# Side-chain chemistry in a minibinder for a Sushi domain-containing protein

A protein surface that mixes oily, polar and charged groups poses a matching problem: a binder must displace water and offer each group it covers a suitable partner. Here that surface belongs to a Sushi domain-containing protein from Euteleosteomorpha, and the binder is a 63-residue minibinder. All structures and binding effects described here are computed predictions, not experimental findings.

Target sequence, possibly one domain of the protein: MSSALHKHVLKMVLLPPLAVSCGVPSAPANGGVLAADYSVGTRVTYFCNSGYRLSSKELTTTVCQPDGTWSNHNKIPRCIVISCGDLPTPPNGKKIGTQTTFGASAIFSCNLGYMLTGSTVRECLLSGLWSGMDTQLCVCVSGHCGIPEQIVNGQSKIEHGNFTFGSVVFYDCNPGYYLFGSSVLTCQPMGQWDKPLPECIGKLEIEFRETKDSGMSFIMFQIL

Starting binder: DMEQQFDNLLQLLQNLKAASDGDDDDGYYDVDEVAETIQDFMERAKARGYDEMLRRVFERLRR

A model of the two together, with the target as the first chain:
Amino acid sequence: MSSALHKHVLKMVLLPPLAVSCGVPSAPANGGVLAADYSVGTRVTYFCNSGYRLSSKELTTTVCQPDGTWSNHNKIPRCIVISCGDLPTPPNGKKIGTQTTFGASAIFSCNLGYMLTGSTVRECLLSGLWSGMDTQLCVCVSGHCGIPEQIVNGQSKIEHGNFTFGSVVFYDCNPGYYLFGSSVLTCQPMGQWDKPLPECIGKLEIEFRETKDSGMSFIMFQIL
Amino acid sequence: DMEQQFDNLLQLLQNLKAASDGDDDDGYYDVDEVAETIQDFMERAKARGYDEMLRRVFERLRR
């Protein structure tokens, strides 16, 4: 008798009786089980289909016991849909997309007069997290910065229409005046101009009144 | 069916890969017990001459 055959027979005799197969283990809905076989001592692993996760870490495996039963006594884990949780609709804005499961997308926009901060599109990832920035806010781009204030000895010109966010005002001084400050103001989202009003400062008007003291001419200044 | 079991292996490996890429929560697998199952399956598959099917699983996983 060959040594290889003898060892093979001994291995078979040392195994539990042939009635000790635990059978095919129950698999979770939307999942499966990986098993080498169903004999005593075999450990099998549950898994879920793409887009699902196991309900419990403690139930990931089971072992075939000598009495022909699985160690988990048919208490199998569930495959639950990966969910990233609800996303709030931003005040003064809209959210398109109601699903919160793996692969779902949410698209954010703001009502007229508001600007979105945060990601425009968020996607539910396999990690159970939404992609992009956590917070979407619609920030008022203003009701109005208001009609630009007039400056003394100068005038303003608005470049874009209606004194809302992104409107630009240019200031210019009348002849004979210098502009101090910014000549360009931009309406900010919160309804204020980005810089203070400039000033138009009059040039010194020089009135020449010639005097001949000590051989020098004197210039008298007059501010208008 | 061994073809089905290799499909099951691929899905399990993909799930483990996705779980490791997530947040601090390791996902929902006992990694040590799952690793023993996978190693045992692979060893038995190699002993039964399924080397090419195992190669295909890992080829698909690396995409």

Every mutation is in the binder, and each mutant is built from and compared with the baseline, the best design up to that point.

## 1. A19E

Q: The starting design has no reliable placement on the target, so Ala19, in its first helix, has no assignable contacts. What does A19E do?

A: The modelled interaction gets stronger, and this mutant becomes the baseline. The binder now has a defined pose, yet Glu19 makes no consistent contact with the target, so the contacts do not explain the gain.

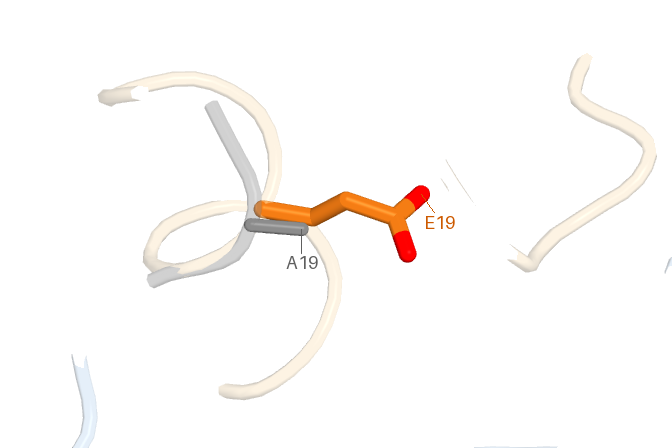
A19E, with the old side chain in gray and the new one in orange; target residues, blue in these close-ups, are too distant to appear here. Only one of the repeated predictions is pictured each time, with dashes for its possible hydrogen bonds; the text goes by what most predictions agree on, which may be fewer bonds.

## 2. L12I+F41L

Q: Leu12, in the binder's first helix, rests on target Thr45 and Phe47. Phe41, in its second helix, covers target Leu34, Ala35 and Ala36. How does L12I+F41L fare?

A: It is expected to be a much weaker binder and is dropped. The model can no longer place it with confidence. Both positions stay hydrophobic, so shape may matter: isoleucine branches nearer the backbone, and leucine lacks phenylalanine's flat face. Neither mutation can be blamed separately.

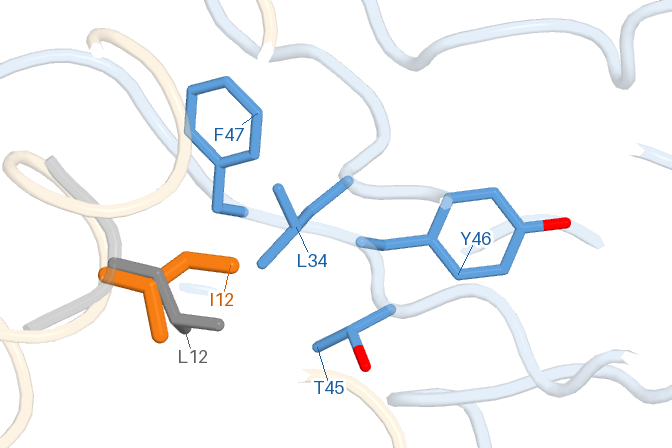
L12I beside target Leu34, Thr45, Tyr46 and Phe47.

## 3. Q5W

Q: Gln5, early in the first helix, hydrogen-bonds to the backbone of target Ala35. What follows from Q5W?

A: The modelled interaction gets weaker, so Gln5 stays. The mutant has no dependable pose. A rigid indole probably cannot reproduce the bond made by glutamine's flexible amide.

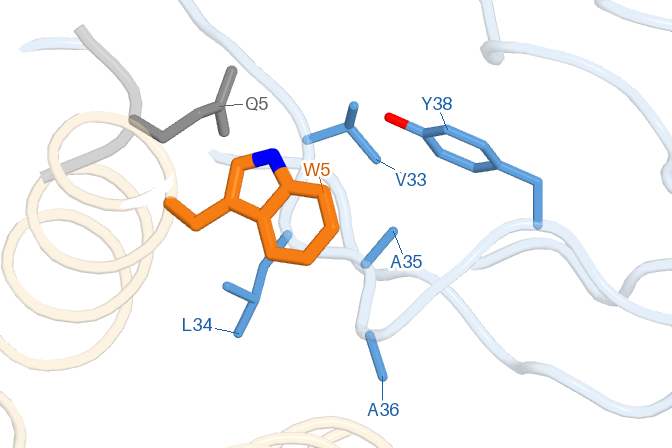
Q5W near target Val33, Leu34, Ala35, Ala36 and Tyr38.

## 4. E33P+R44K

Q: In the second helix, Glu33 forms a salt bridge with target Arg43 and both touches and hydrogen-bonds to target Thr61. Binder Arg44 lies against target Ala36, pairs with Asp37 and hydrogen-bonds to Thr42. What is the effect of E33P+R44K?

A: This mutant is expected to be a stronger binder and takes over as the baseline. Pro33 gives up the polar bonds but sits against target Arg43 and Thr61. Lys44 keeps arginine's contacts and also packs against target Asp37, while binder Leu12 now reaches target Leu34. Proline near the start of a helix may steady the backbone, though either mutation could account for the gain.

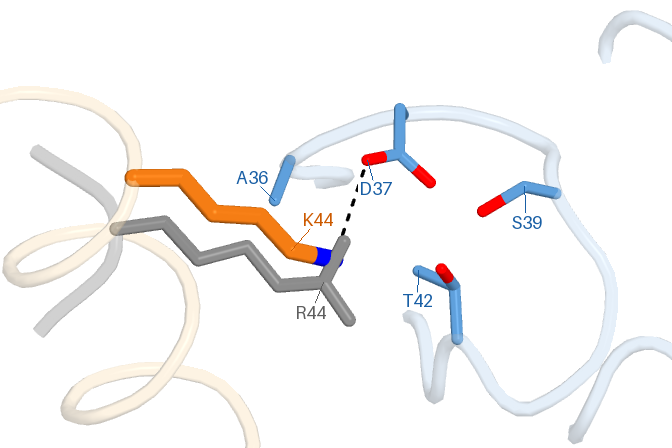
R44K with target Ala36, Asp37, Ser39 and Thr42.

## 5. F41L+R48K

Q: Phe41 spans target Leu34, Ala35 and Ala36. Farther along the second helix, Arg48 hydrogen-bonds to the backbone of target Ala36 and forms a salt bridge with Asp37. What happens with F41L+R48K?

A: Predicted binding weakens, and the baseline stands. Leu41 keeps target Leu34 and Ala36 but misses Ala35, and Lys48 finds no lasting partner. Binder Leu12 loses target Leu34, and binder Lys44 its bond to target Thr42. New contacts, from binder Glu36 to target Arg43 and from binder Thr37 to target Leu34 and the Arg43 backbone, do not make up the difference. The smaller hydrophobe, the loss of arginine's branched hydrogen-bonding group, or both may be responsible.

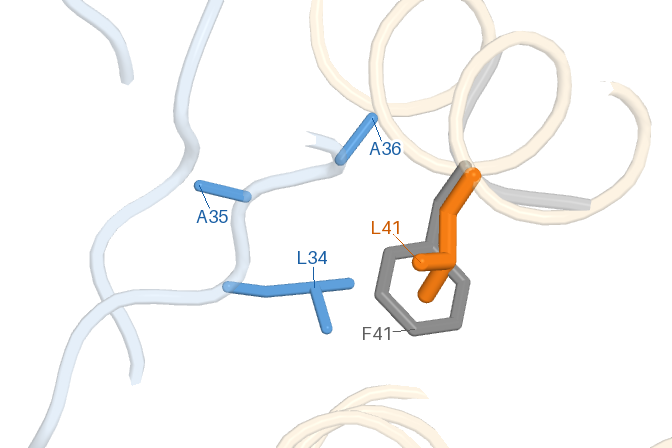
F41L against target Leu34, Ala35 and Ala36.

## 6. L12G+D40N

Q: Leu12 now contacts target Leu34, Thr45 and Phe47, while Asp40, in the second helix, only grazes target Ala36 and Thr42. How does L12G+D40N compare?

A: The modelled interaction gets far weaker, and the pair is discarded. No reliable pose remains. Glycine removes a hydrophobic side chain and tends to loosen a helix, making it the likelier cause, but D40N is not tested alone.

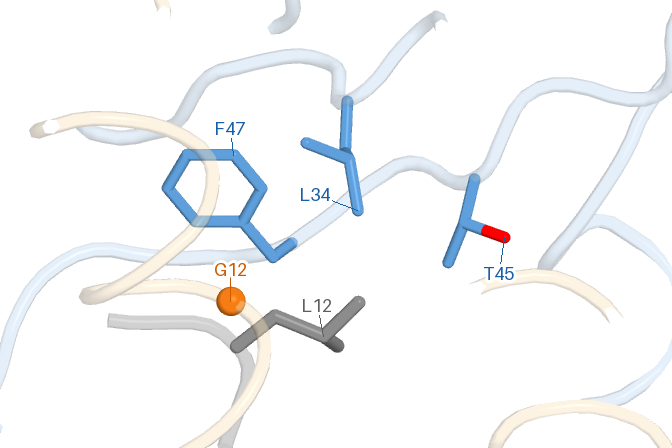
L12G, laid onto the baseline's pose, with target Leu34, Thr45 and Phe47.

## 7. L12M+R48L

Q: Leu12 sits on target Leu34, Thr45 and Phe47, and binder Arg48 bonds to target Ala36 and Asp37. What comes of L12M+R48L?

A: A much weaker binder is expected, so neither mutation is kept. Its position on the target is uncertain. Leucine at 48 can form neither of arginine's polar bonds, and flexible methionine may fit position 12 less well. Their contributions cannot be separated.

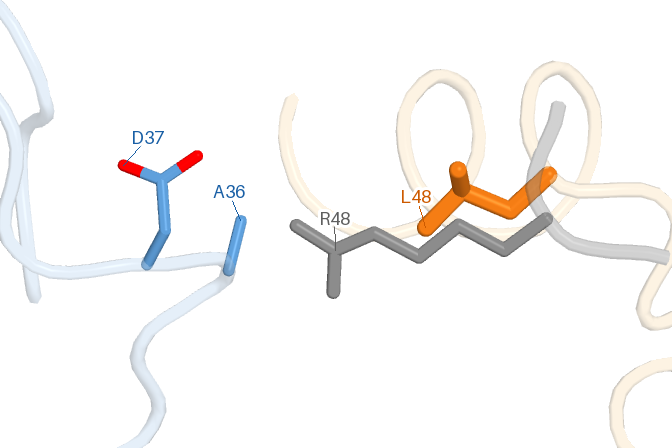
R48L, overlaid on the baseline's pose, beside target Ala36 and Asp37.

## 8. Q5I

Q: Gln5 still makes its hydrogen bond to the backbone of target Ala35. What does Q5I do?

A: It is expected to be a weaker binder, and glutamine is retained. Ile5 merely brushes target Leu34. Together with Q5W, this suggests that the polar bond is worth more here than added hydrophobic surface.

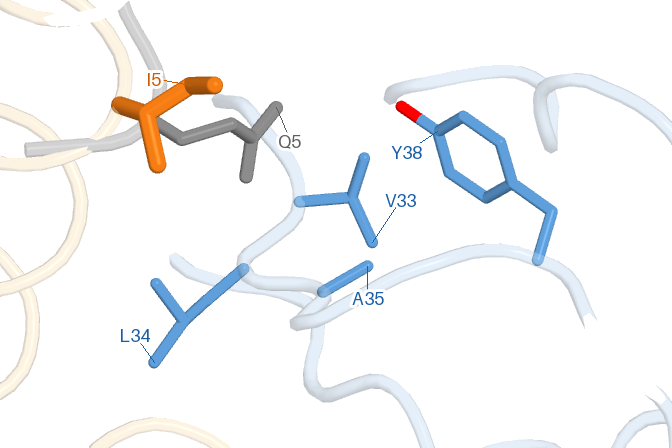
Q5I near target Val33, Leu34, Ala35 and Tyr38.

## 9. Y29V

Q: Tyr29, in the loop between the binder's first two helices, lies against target Phe47, Leu54 and Thr60. How does Y29V fare?

A: The modelled interaction gets much weaker, leaving the baseline as it is. Val29 holds no steady contact, and its neighbor Tyr28 loses target Arg53. Valine is probably too short to replace a ring that bridges three target residues and may also position the loop.

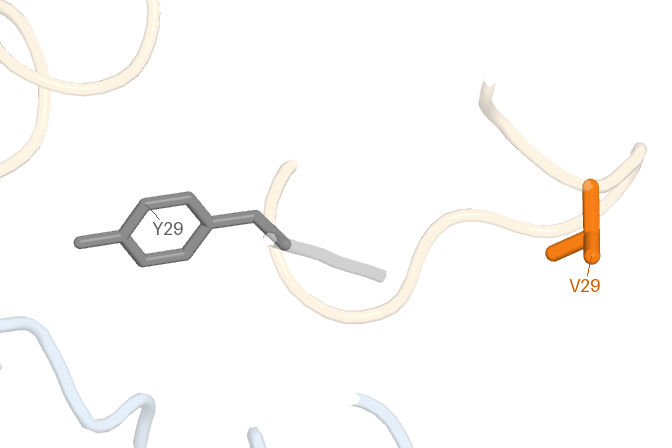
Y29V, with the old binder laid onto the new pose and no target residue near enough to draw.

## 10. L9K+F41I

Q: Leu9, in the first helix, touches target Leu34, which binder Phe41 also covers along with target Ala35 and Ala36. What is the result of L9K+F41I?

A: Predicted binding falls sharply, and the mutant is set aside. It cannot be placed reliably. Lysine would bring a charge to a hydrophobic contact, and isoleucine would cover less than the ring. Either could be costly.

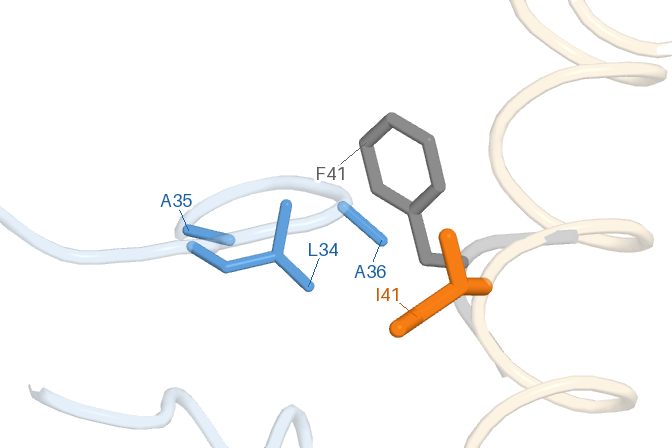
F41I, superposed on the baseline's pose, with target Leu34, Ala35 and Ala36.

## 11. R48D

Q: Arg48 bonds to the backbone of target Ala36 and the side chain of target Asp37. What does R48D do?

A: This mutant is expected to be a far weaker binder and is not adopted. The pose is no longer well defined. Aspartate is short and would face target Asp37 with a like charge. As a single mutation, it shows that position 48 matters to the prediction in its own right.

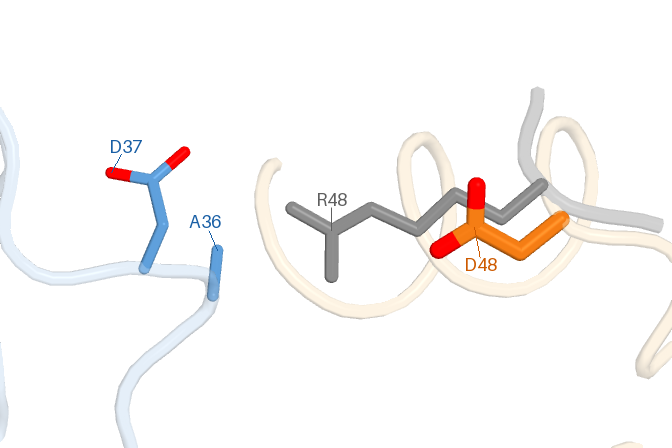
R48D beside target Ala36 and Asp37.

## 12. F41A

Q: The ring of Phe41 lies over target Leu34, Ala35 and Ala36. What follows from F41A?

A: The modelled interaction gets much weaker, so Phe41 remains. The model settles on no convincing pose. Alanine suits a helix well, so lost hydrophobic packing is the likely reason, consistent with the declines in the mutants carrying leucine or isoleucine here.

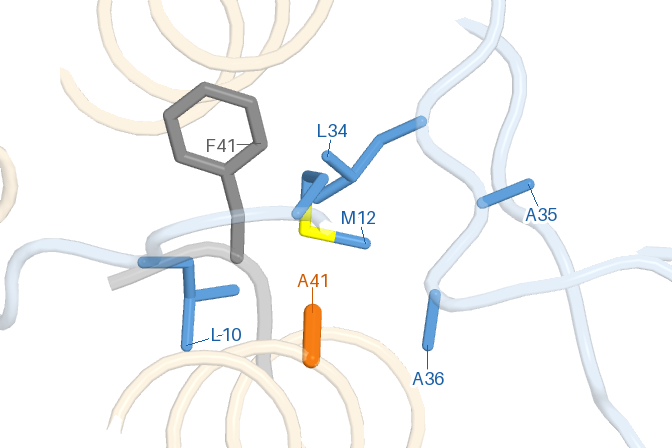
F41A with target Leu10, Met12, Leu34, Ala35 and Ala36.

## 13. D30Q+R48S

Q: Asp30, in the binder's loop, makes only glancing contact with target Lys57 and Thr60. Binder Arg48 engages target Ala36 and Asp37. How does D30Q+R48S compare?

A: It is expected to be a much weaker binder, and both mutations are dropped. Its placement is unresolved. Serine is short and uncharged, so losing the salt bridge at 48 is a plausible cause, although removing a negative charge near target Lys57 could contribute.

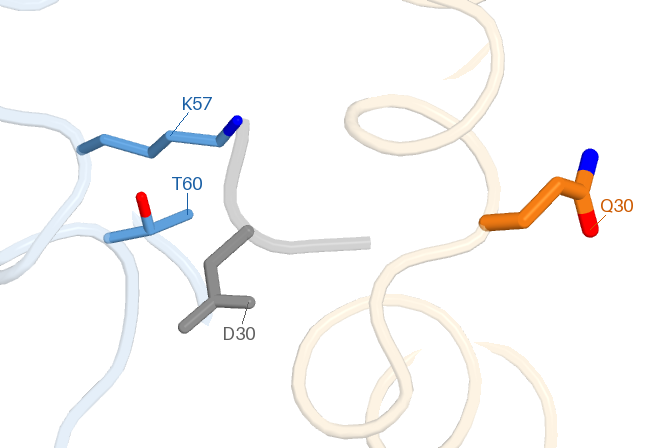
D30Q, laid onto the baseline's pose, near target Lys57 and Thr60.

## 14. D24I

Q: Asp24, in an acidic stretch of the binder's loop, has no consistent contact with the target. What happens with D24I?

A: The modelled interaction gets stronger, making this the new baseline. Ile24 settles against target Ser127, and binder Asp26 gains a salt bridge with target Lys57. Replacing one of several crowded negative charges with an apolar side chain may let the loop lie closer to the target.

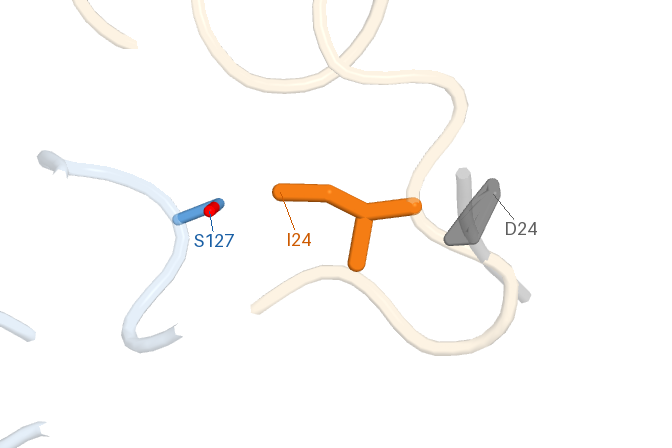
D24I beside target Ser127.

## 15. G22E+D23G

Q: Neither Gly22, at the end of the first helix, nor Asp23, in the adjoining loop, touches the target steadily. What is the effect of G22E+D23G?

A: A stronger binder is expected, and both mutations are carried forward. Glu22 packs against target Leu125 and Leu126 and hydrogen-bonds to the backbone of Leu126 and Ser127, while Gly23 makes no lasting contact. Binder Asn8 gains contact with target Leu34, and binder Tyr28 bonds to the backbone of target Ser127. Glutamate's reach probably helps, and glycine may ease the turn, but neither is tested alone.

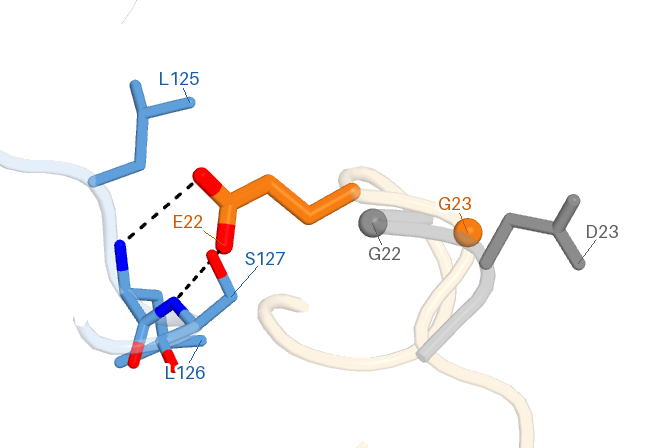
G22E+D23G with target Leu125, Leu126 and Ser127.

## The resulting design

The best design overall carries A19E+G22E+D23G+D24I+E33P+R44K. It is expected to be a far stronger binder than the starting design, and its interface is predicted with confidence.

Final binder: DMEQQFDNLLQLLQNLKAESDEGIDDGYYDVDPVAETIQDFMEKAKARGYDEMLRRVFERLRR

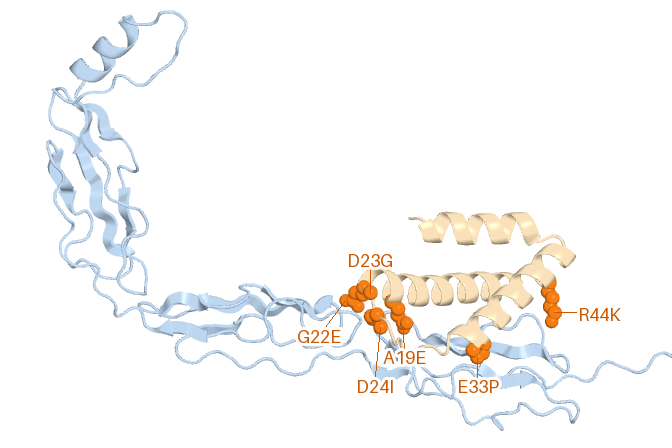
The final complex, with the target in pale blue, the binder in pale orange and the side chains that differ from the start as orange spheres.

## What this target wants from a binder

The predictions favor hydrophobic cover for the target's strands. Binder Phe41 supplies a broad ring over target Leu34, Ala35 and Ala36, and binder Tyr29 supplies another over target Phe47 and Leu54. Shrinking either ring is heavily penalized. Binder Leu9 and Leu12 add to this packing and seem best kept, though they are changed only alongside other residues.

Around that core, the models favor well-placed polar groups: binder Gln5 for the backbone of target Ala35, and binder Lys44 and Arg48 for target Asp37. Every mutant lacking Arg48 is predicted to be weaker, even the one with lysine. In the final model, binder Asp26 and Glu36 also pair with target Lys57 and Arg43, and binder Thr37 hydrogen-bonds to target Thr45.

The target loop from Leu125 to Ser127 offers a further foothold, where the predictions favor a long hydrogen-bonding side chain at binder position 22 and an apolar one at 24. They argue against hydrophobic replacements for binder Gln5, a negative charge facing target Asp37, and small side chains at binder positions 29 and 41.